A binder for this site has to suit two kinds of chemistry at once. A helix offers mostly aliphatic side chains, while the nearby strands mix hydrophobic groups with acids, bases and amides. Covering the greasy parts can stabilize a complex, but polar groups covered along the way give up water and need new partners.

The target is a putative minor capsid protein from Granulicatella, possibly a single domain of it, and the binder is a 118-residue nanobody. Every structure here is modelled, and every effect on binding comes from calculation rather than experiment.

Target sequence: MKNVKQLLRLIKPTLIHTVEYQEYTDQDRNHTASYKDAVSIEHCRVDVQRTYTQNSNTESESISAVLFMFNGLTKPFVPLKEKSRVIHNGKTYRIYKIVDNYEPFTNTLFSYEVELINEA

Starting nanobody: QVQLVESGGGLVQPGGSLRLSCVASGFTVGLYRMNWFRQAPGKEREFVAGVRPLTGTTYYADSVKGRFTVSRDDAKNTVYLQMNSLKPEDTGVYYCKREVDSPPFDLWGQGTQVTVSS

A model of the two together, with the target as the first chain:
Amino acid sequence: MKNVKQLLRLIKPTLIHTVEYQEYTDQDRNHTASYKDAVSIEHCRVDVQRTYTQNSNTESESISAVLFMFNGLTKPFVPLKEKSRVIHNGKTYRIYKIVDNYEPFTNTLFSYEVELINEA
Amino acid sequence: QVQLVESGGGLVQPGGSLRLSCVASGFTVGLYRMNWFRQAPGKEREFVAGVRPLTGTTYYADSVKGRFTVSRDDAKNTVYLQMNSLKPEDTGVYYCKREVDSPPFDLWGQGTQVTVSS
């Protein structure tokens, strides 16, 4: 627990990003996917990286950013939904995968790692 | 720039000790899984030891358990590998690697040479 609290204190000044989040909604009766109105998520961190991915099949998009959200710092701190959109610095990403981080000996949710792929 | 720089390698006699450092720039080391690998001449890179993100739980290859200790200093954004009771078979270039769940974010350092010989 001390290491996690110490890490949070060190990263808090770097949580300077605000992203716009548009939650994916399930299909309506016409089977059309839609998104809710944008909600701002503040005090988070986006690490952007350009990567080339080799695949045995066809072209696949590489993961181009990781959004970090921290319980007690990011506002709001709520679970996001896969397939949802995240807009950061004018670029639109789709949420590919969300990793929940818990402390090993407690049931305390500590952070989300939200893997984003660039939406063309 | 995002990079990893290893240091602390050198020539040491069997039974000796070395401490390797991996200094990260452009990202926070505590947010990522950080692993040490090594490569002996003519062999492939092999896993040595690692530290999990956030909590800093450590794990080791069987060949180094009890002799090597990995640690992370979040204030210095650095990962260490303390190597004790060194053997000639520990000789090689030691690399620091940043790993995430999805491979596109893997990052390697340039490596530091460790030579254990009489």

Residues are numbered sequentially along each chain, not by an antibody scheme. Each step makes one or two swaps in the baseline, the best nanobody so far.

## Step 1: positions 101 and 105

Asp101Pro and Phe105Trp, both in CDR3, are predicted to be harmful. In the baseline, Asp101 forms a salt bridge with target Lys97 while sitting near the like-charged target Glu115, and Phe105 rests on target Gln49, Ile63, Ser64 and Val66. The variant has no reliable pose, so its contacts cannot be read. Proline's backbone constraint or tryptophan's bulk could be responsible. Neither swap is kept.

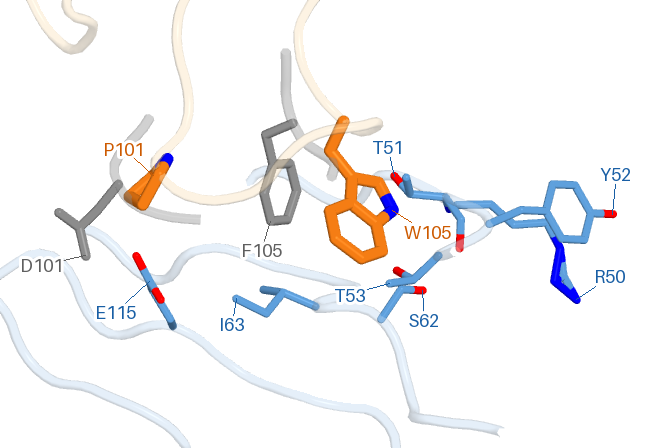
Asp101Pro and Phe105Trp overlaid on the baseline pose, with old side chains in gray, new ones in orange and target residues, including Ser62, Ile63 and Glu115, in blue. The close-ups each come from a single predicted structure, whose polar contacts are dashed; a bond that most other predictions lack is treated as absent in the text.

## Step 2: positions 30 and 31

In CDR1, Gly30Tyr with Leu31Trp is predicted to destabilize the complex. Gly30 only grazes target Leu7, and Leu31 lies against target Phe68 and Phe70. With both rings added, the model finds no convincing placement. Crowding is a plausible cause, and the baseline stands.

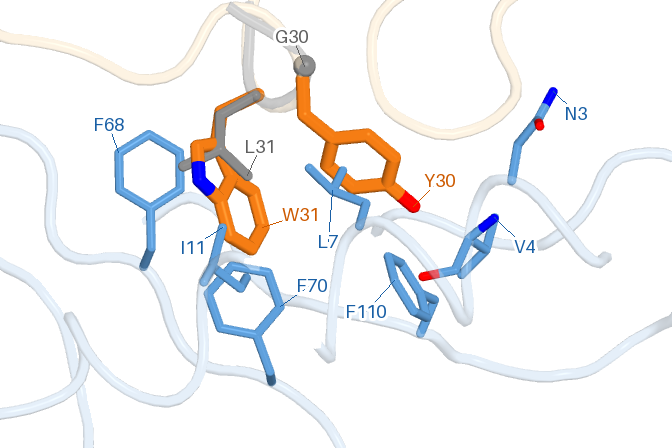
Gly30Tyr and Leu31Trp overlaid on the baseline pose, beside target Leu7, Ile11, Phe68 and Phe70.

## Step 3: position 53

Pro53Trp in CDR2 is predicted to be harmful. The proline makes no lasting target contact, yet replacing it leaves the pose uncertain. It may shape the loop that holds binder Leu54 against target Asn101 and Phe110, or tryptophan may simply not fit. Pro53 stays.

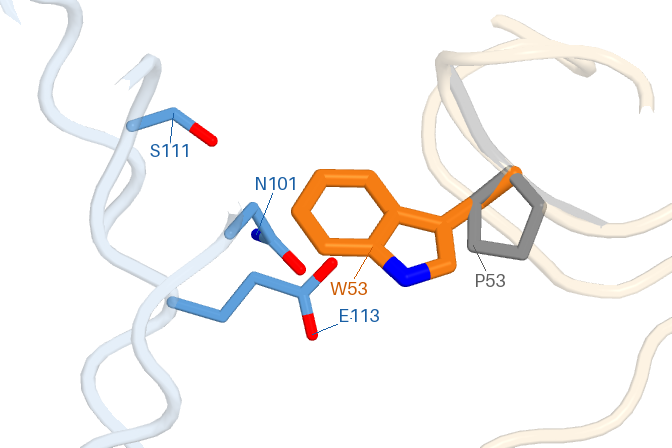
Pro53Trp overlaid on the baseline pose, near target Asn101, Ser111 and Glu113.

## Step 4: positions 101 and 105

Pairing Asp101Arg with Phe105Trp is predicted to destabilize the complex. The swaps remove the acid that pairs with target Lys97 and enlarge the ring that lies on the strands, and again no trustworthy pose emerges. Trp105 is shared with step 1, which makes it a suspect, though it is not tested alone. Both swaps are dropped.

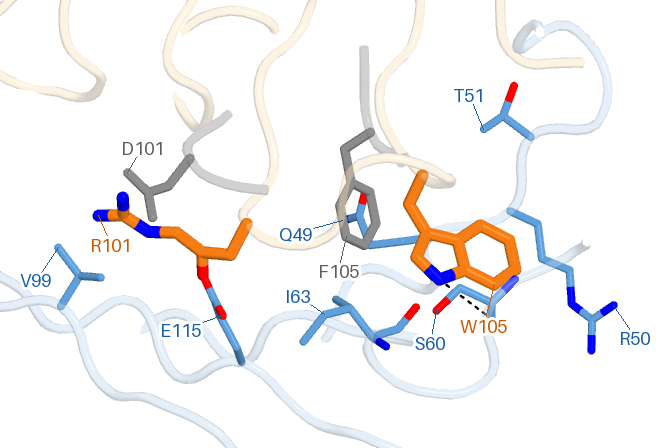
Asp101Arg and Phe105Trp, with target Gln49, Ile63, Val99 and Glu115.

## Step 5: positions 28 and 101

Thr28Leu in CDR1, together with Asp101Arg, is predicted to be helpful. Position 28 trades a hydrogen bond to target Arg45 for packing against Ile11 on the target helix. Position 101 loses its salt bridge to target Lys97 and instead lies against target Val99.

Both exchanges replace a polar link with nonpolar contact, which may pay because exposed polar links compete with water. The credit cannot be divided, and both swaps enter the baseline.

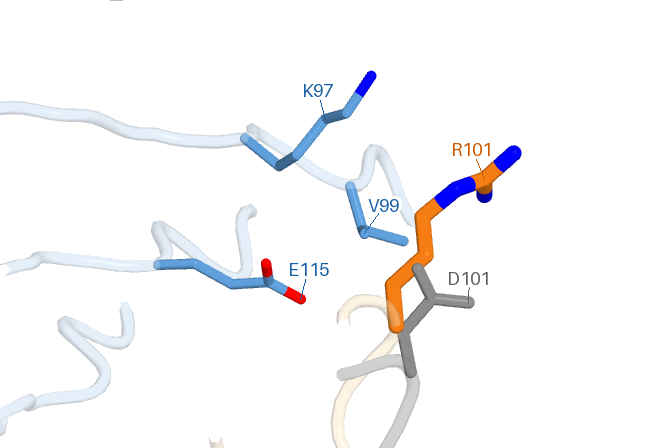
Asp101Arg, with target Lys97, Val99 and Glu115.

## Step 6: position 103

Pro103Glu in CDR3 is predicted to stabilize the complex. Neither residue touches the target consistently, so the contacts offer no explanation. Releasing one of the loop's two consecutive prolines might let it settle differently. Glu103 is carried forward.

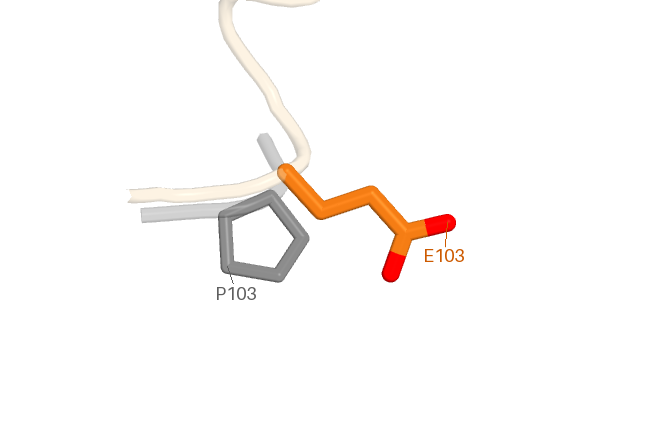
Pro103Glu, with no target residue near enough to be drawn.

## Step 7: positions 28 and 101

The combination of Leu28Met and Arg101Gly is predicted to be harmful. Met28 keeps the contact with target Ile11 and also reaches target Leu10, while binder Thr55 picks up target Val4. Gly101, however, gives up arginine's packing on target Lys97 and Val99 and its backbone hydrogen bond to target Glu115.

Binder Ser102 also loses target Tyr96 and its own backbone bond to Glu115, and binder Phe105 leaves target Leu116. A looser CDR3 seems the likelier cause, even with the charge repulsion from Lys97 gone. The baseline is unchanged.

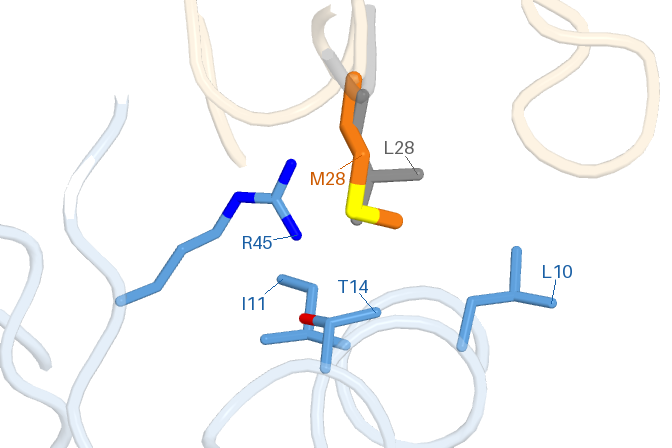
Leu28Met, with target Leu10, Ile11, Thr14 and Arg45.

## Step 8: position 31

Leu31Phe is predicted to destabilize the complex strongly. The ring touches the same target residues as leucine: Ile11, Phe68 and Phe70. Around it, binder Leu28 moves from target Ile11 to Thr14, binder Leu54 gains target Phe70, and binder Ser102 loses target Tyr96. This suggests that the larger side chain fits only by displacing its neighbours. Leu31 is retained.

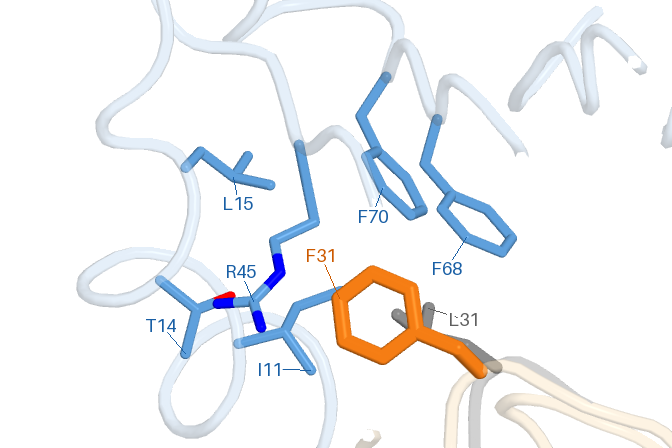
Leu31Phe, with target Ile11, Thr14, Phe68 and Phe70.

## Step 9: positions 104 and 105

Pro104Ser and Phe105Val in CDR3 are predicted to be harmful, and the pose shifts. Proline's light touch on target Gln49 disappears. Phe105, which in this baseline covers target Ser64, Glu115 and Leu116, gives way to a valine resting on target Ser62. Valine may be too short to span the strands, though the serine could contribute too. Neither is adopted.

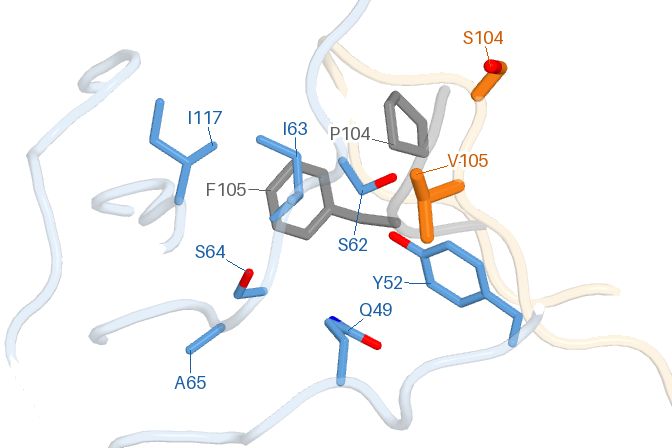
Pro104Ser and Phe105Val, with target Gln49, Ser62, Ile63 and Ser64.

## Step 10: positions 27 and 101

Phe27Lys in CDR1, with Arg101Gln, is predicted to be very harmful. Gln101 preserves arginine's packing and backbone hydrogen bond while removing a positive charge near target Lys97. Lys27 forms a salt bridge with target Asp47, which phenylalanine only brushes, but also approaches the like-charged target Arg45.

Suspicion falls more on position 27, where phenylalanine commonly supports CDR1 from within, although the pair does not isolate it. The new salt bridge does not rescue the variant, which is set aside.

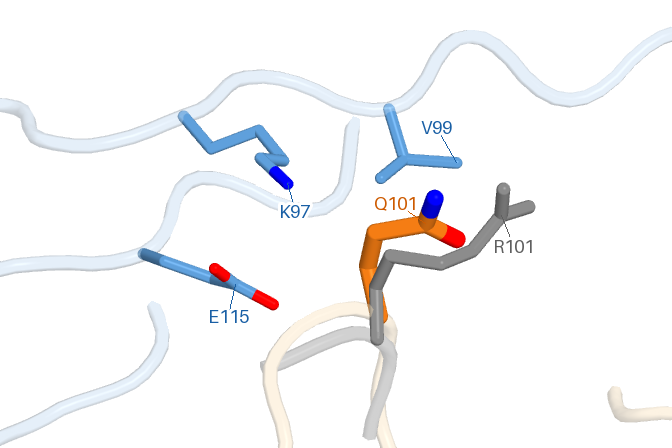
Arg101Gln, with target Lys97, Val99 and Glu115.

## Step 11: position 98

Arg98Leu, at the base of CDR3, is predicted to destabilize the complex severely. Arginine hydrogen-bonds to target Gln49, whereas leucine makes no stable contact. The pose shifts: binder Phe105 leaves target Ser64 and Glu115 for Gln49, and binder Ser102 and Pro104 meet target Ile63 and Ser62, respectively. Arginine's long polar reach appears to hold the loop in register, and it stays.

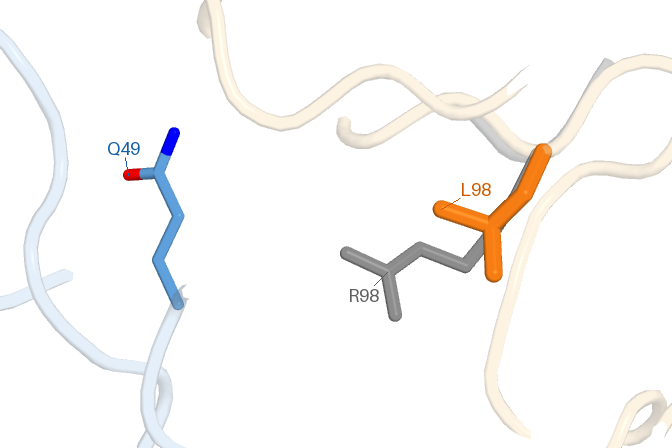
Arg98Leu, with target Gln49.

## Step 12: positions 31 and 55

Leu31Ile in CDR1 and Thr55Ala in CDR2 are together predicted to be very harmful. Isoleucine keeps leucine's partners, and alanine still touches target Pro104, but the backbone hydrogen bond between position 55 and target Lys2 is gone. In CDR3, Ser102 loses target Tyr96, and Phe105 loses target Glu115 and Leu116. Either modest change of shape might tilt the binder enough to do this. Both are discarded.

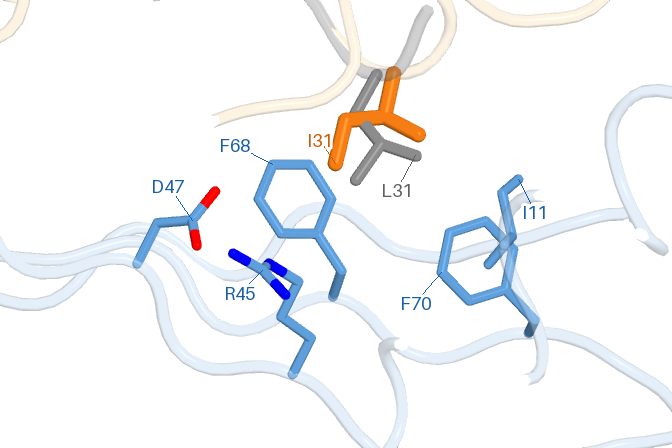
Leu31Ile, with target Ile11, Phe68 and Phe70.

## Step 13: position 105

On its own, Phe105Thr is predicted to be harmful. Threonine touches target Gln49 in place of the ring's spread over target Ser64, Glu115 and Leu116, and a new contact between binder Val100 and target Val66 does not compensate. As with valine, a small branched side chain probably covers too little of the strands. Phe105 remains.

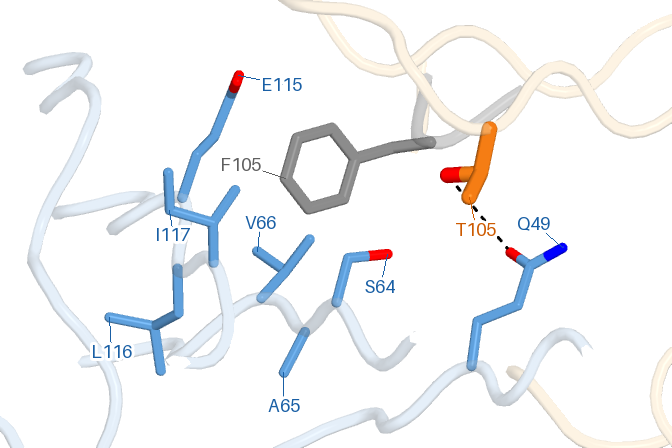
Phe105Thr, with target Gln49, Ser64, Val66, Glu115 and Leu116.

## Step 14: positions 101 and 104

Arg101Glu with Pro104Leu is predicted to stabilize the complex strongly. Glu101 keeps the packing on target Lys97 and Val99 and the backbone hydrogen bond to target Glu115. It also ends the repulsion from Lys97, although no salt bridge appears. Leu104 packs against target Tyr96 and makes a backbone hydrogen bond to target Ser64, where proline only skims target Gln49.

Binder Phe105 moves off target Glu115 and onto Asp47, Val48 and Gln49. Binder Leu31 loses target Phe70, and binder Thr55 loses target Pro104. Better charge matching and a freer backbone, now with an amide NH at 104, could both contribute. Both swaps join the baseline.

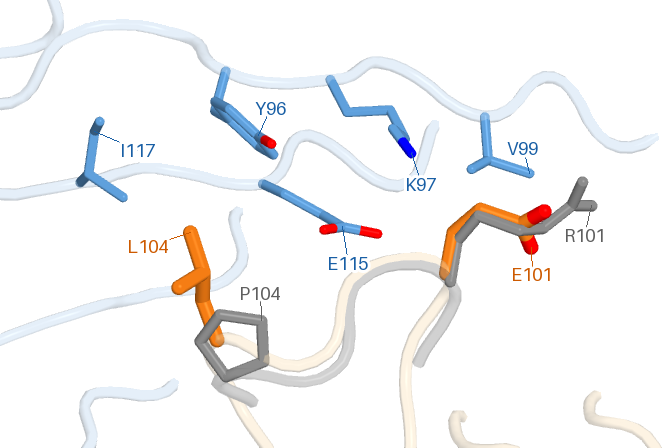
Arg101Glu and Pro104Leu, with target Tyr96, Lys97, Val99 and Glu115.

## Step 15: position 31

Leu31Tyr is predicted to be very harmful. Tyrosine keeps leucine's contacts with target Ile11 and Phe68, adds target Arg45 and Phe70, and hydrogen-bonds to target Thr14. Binder Leu54 also gains target Phe70. These additions do not explain the loss, but a ring wedged between helix and strands may touch more while fitting less well. The baseline keeps leucine.

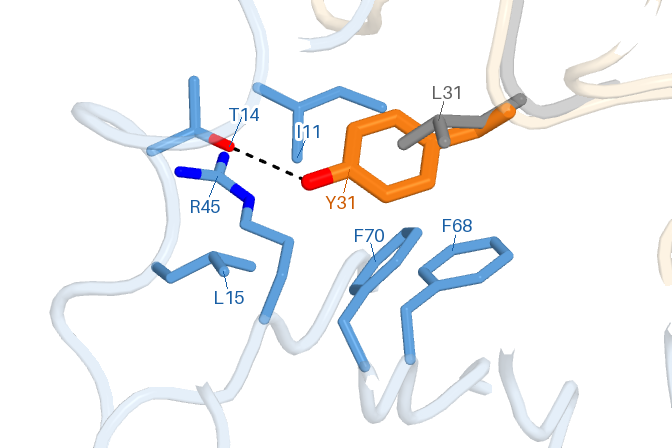
Leu31Tyr, with target Ile11, Thr14, Arg45, Phe68 and Phe70.

## Step 16: position 56

Gly56Val in CDR2 is predicted to destabilize the complex. Valine reaches target Asn3, whereas glycine has no regular partner. The cost may lie within the loop, since turns often use backbone angles that suit glycine and strain valine. Gly56 is kept.

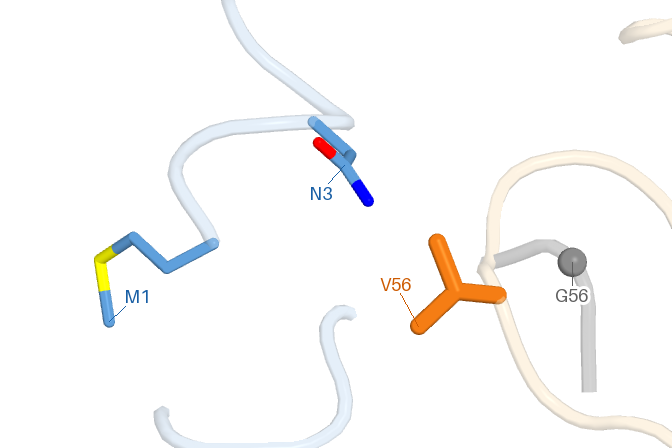
Gly56Val, with target Met1 and Asn3.

## Step 17: position 28

Leu28Gly is predicted to be very harmful. The packing against target Ile11 vanishes, and the nanobody adopts a different pose. This single swap supports the idea that Leu28 anchors CDR1 on the helix, though glycine's flexibility may add to the damage. Leu28 stays.

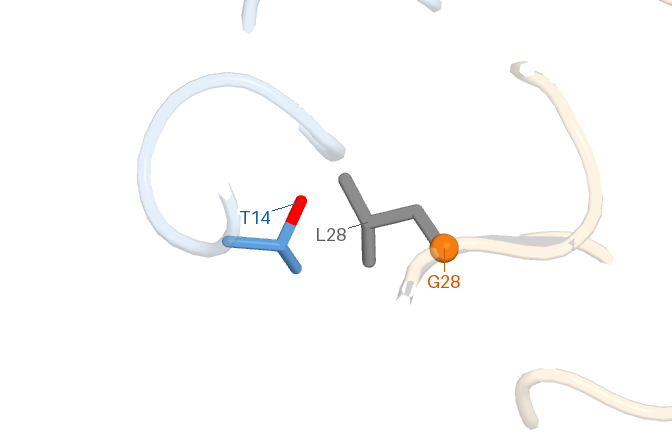
Leu28Gly near target Thr14, with the baseline binder overlaid on the variant's pose.

## Step 18: position 31

Leu31Phe, now on the baseline carrying Glu101 and Leu104, is again predicted to destabilize the complex strongly. The ring adds target Phe70 to leucine's partners, Ile11 and Phe68, and binder Leu54 gains target Leu7. No lost contact accounts for the result. Its recurrence suggests that ring shape, more than tyrosine's hydroxyl, is the difficulty here. The swap is not kept.

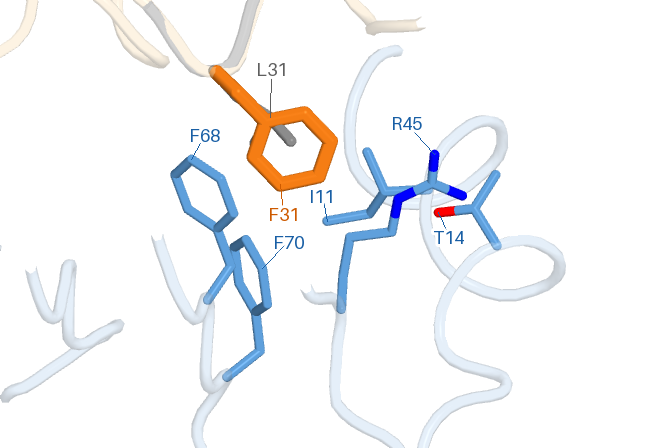
Leu31Phe, with target Ile11, Arg45, Phe68 and Phe70.

## Step 19: positions 32 and 107

Tyr32Asp in CDR1 and Leu107Thr in CDR3 are predicted to be harmful, and the binder docks differently. Tyr32 hydrogen-bonds to target Asp47 and packs against it and target Phe68, while aspartate only just reaches target Arg45. Position 107 loses a faint contact with target Gln49. Replacing Asp47's partner with another acid is the likelier cause, though this is not isolated. Neither swap is carried forward.

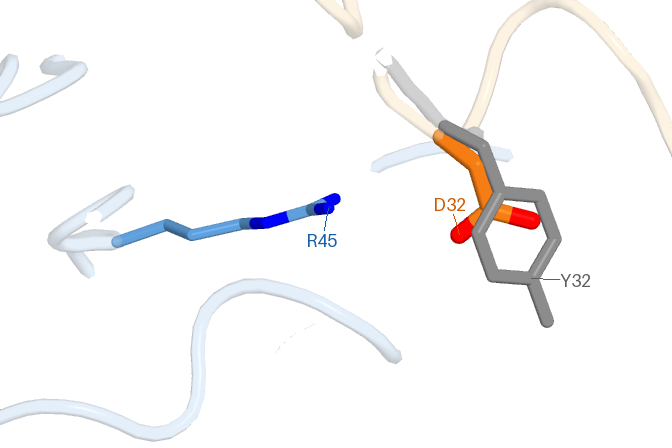
Tyr32Asp near target Arg45, with the baseline binder overlaid on the variant's pose.

## What this target wants

The best design is the baseline from step 14, which differs from the start by Thr28Leu, Asp101Glu, Pro103Glu and Pro104Leu. It is predicted to form a much more stable complex, and its interface is modelled with confidence.

Final nanobody: QVQLVESGGGLVQPGGSLRLSCVASGFLVGLYRMNWFRQAPGKEREFVAGVRPLTGTTYYADSVKGRFTVSRDDAKNTVYLQMNSLKPEDTGVYYCKREVESELFDLWGQGTQVTVSS

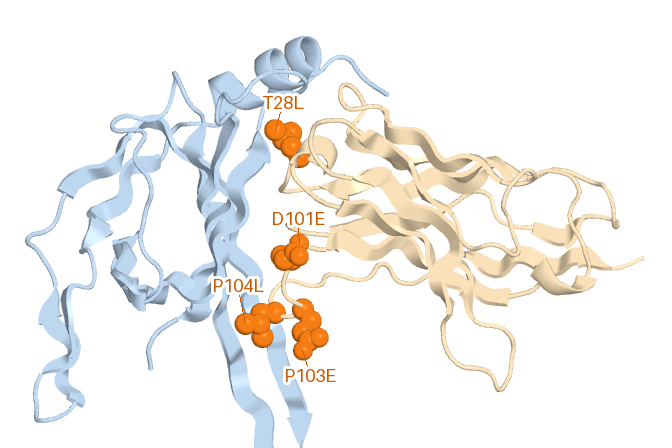
The whole final complex, with the target in pale blue, the binder in pale orange and the side chains that differ from the start as orange spheres.

In CDR1, the predictions favor leucine at 28, against target Ile11, and leucine at 31, between target Ile11 and Phe68. Tyr32 supplies both a ring for target Phe68 and a hydroxyl for target Asp47. Binder Leu54, Thr55 and framework Asp74 extend the interface to target Phe110, Met1 and Leu7, respectively, though none is tested alone.

In CDR3, they favor the long hydrogen-bonding Arg98 for target Gln49 and a phenylalanine at 105 to lie across the strands. Position 101 appears to want a side chain long enough to cover target Lys97 and Val99. Glutamate there does best in company with Leu104, which packs on target Tyr96. Backbone hydrogen bonds from 101 and 102 to target Glu115, 104 to target Ser64 and 106 to target Gln49 secure the loop, and glutamate is preferred over proline at 103.

The predictions argue against aromatic rings at 31, glycine at 28, leucine at 98, small side chains at 105, and bulkier replacements for Pro53 or Gly56. Trp105, Gly101, Lys27 and Asp32 are also doubtful, but only on the evidence of paired swaps. Added contacts repeatedly accompany weaker predicted binding here, so a side chain's fit appears to matter more than how much it touches.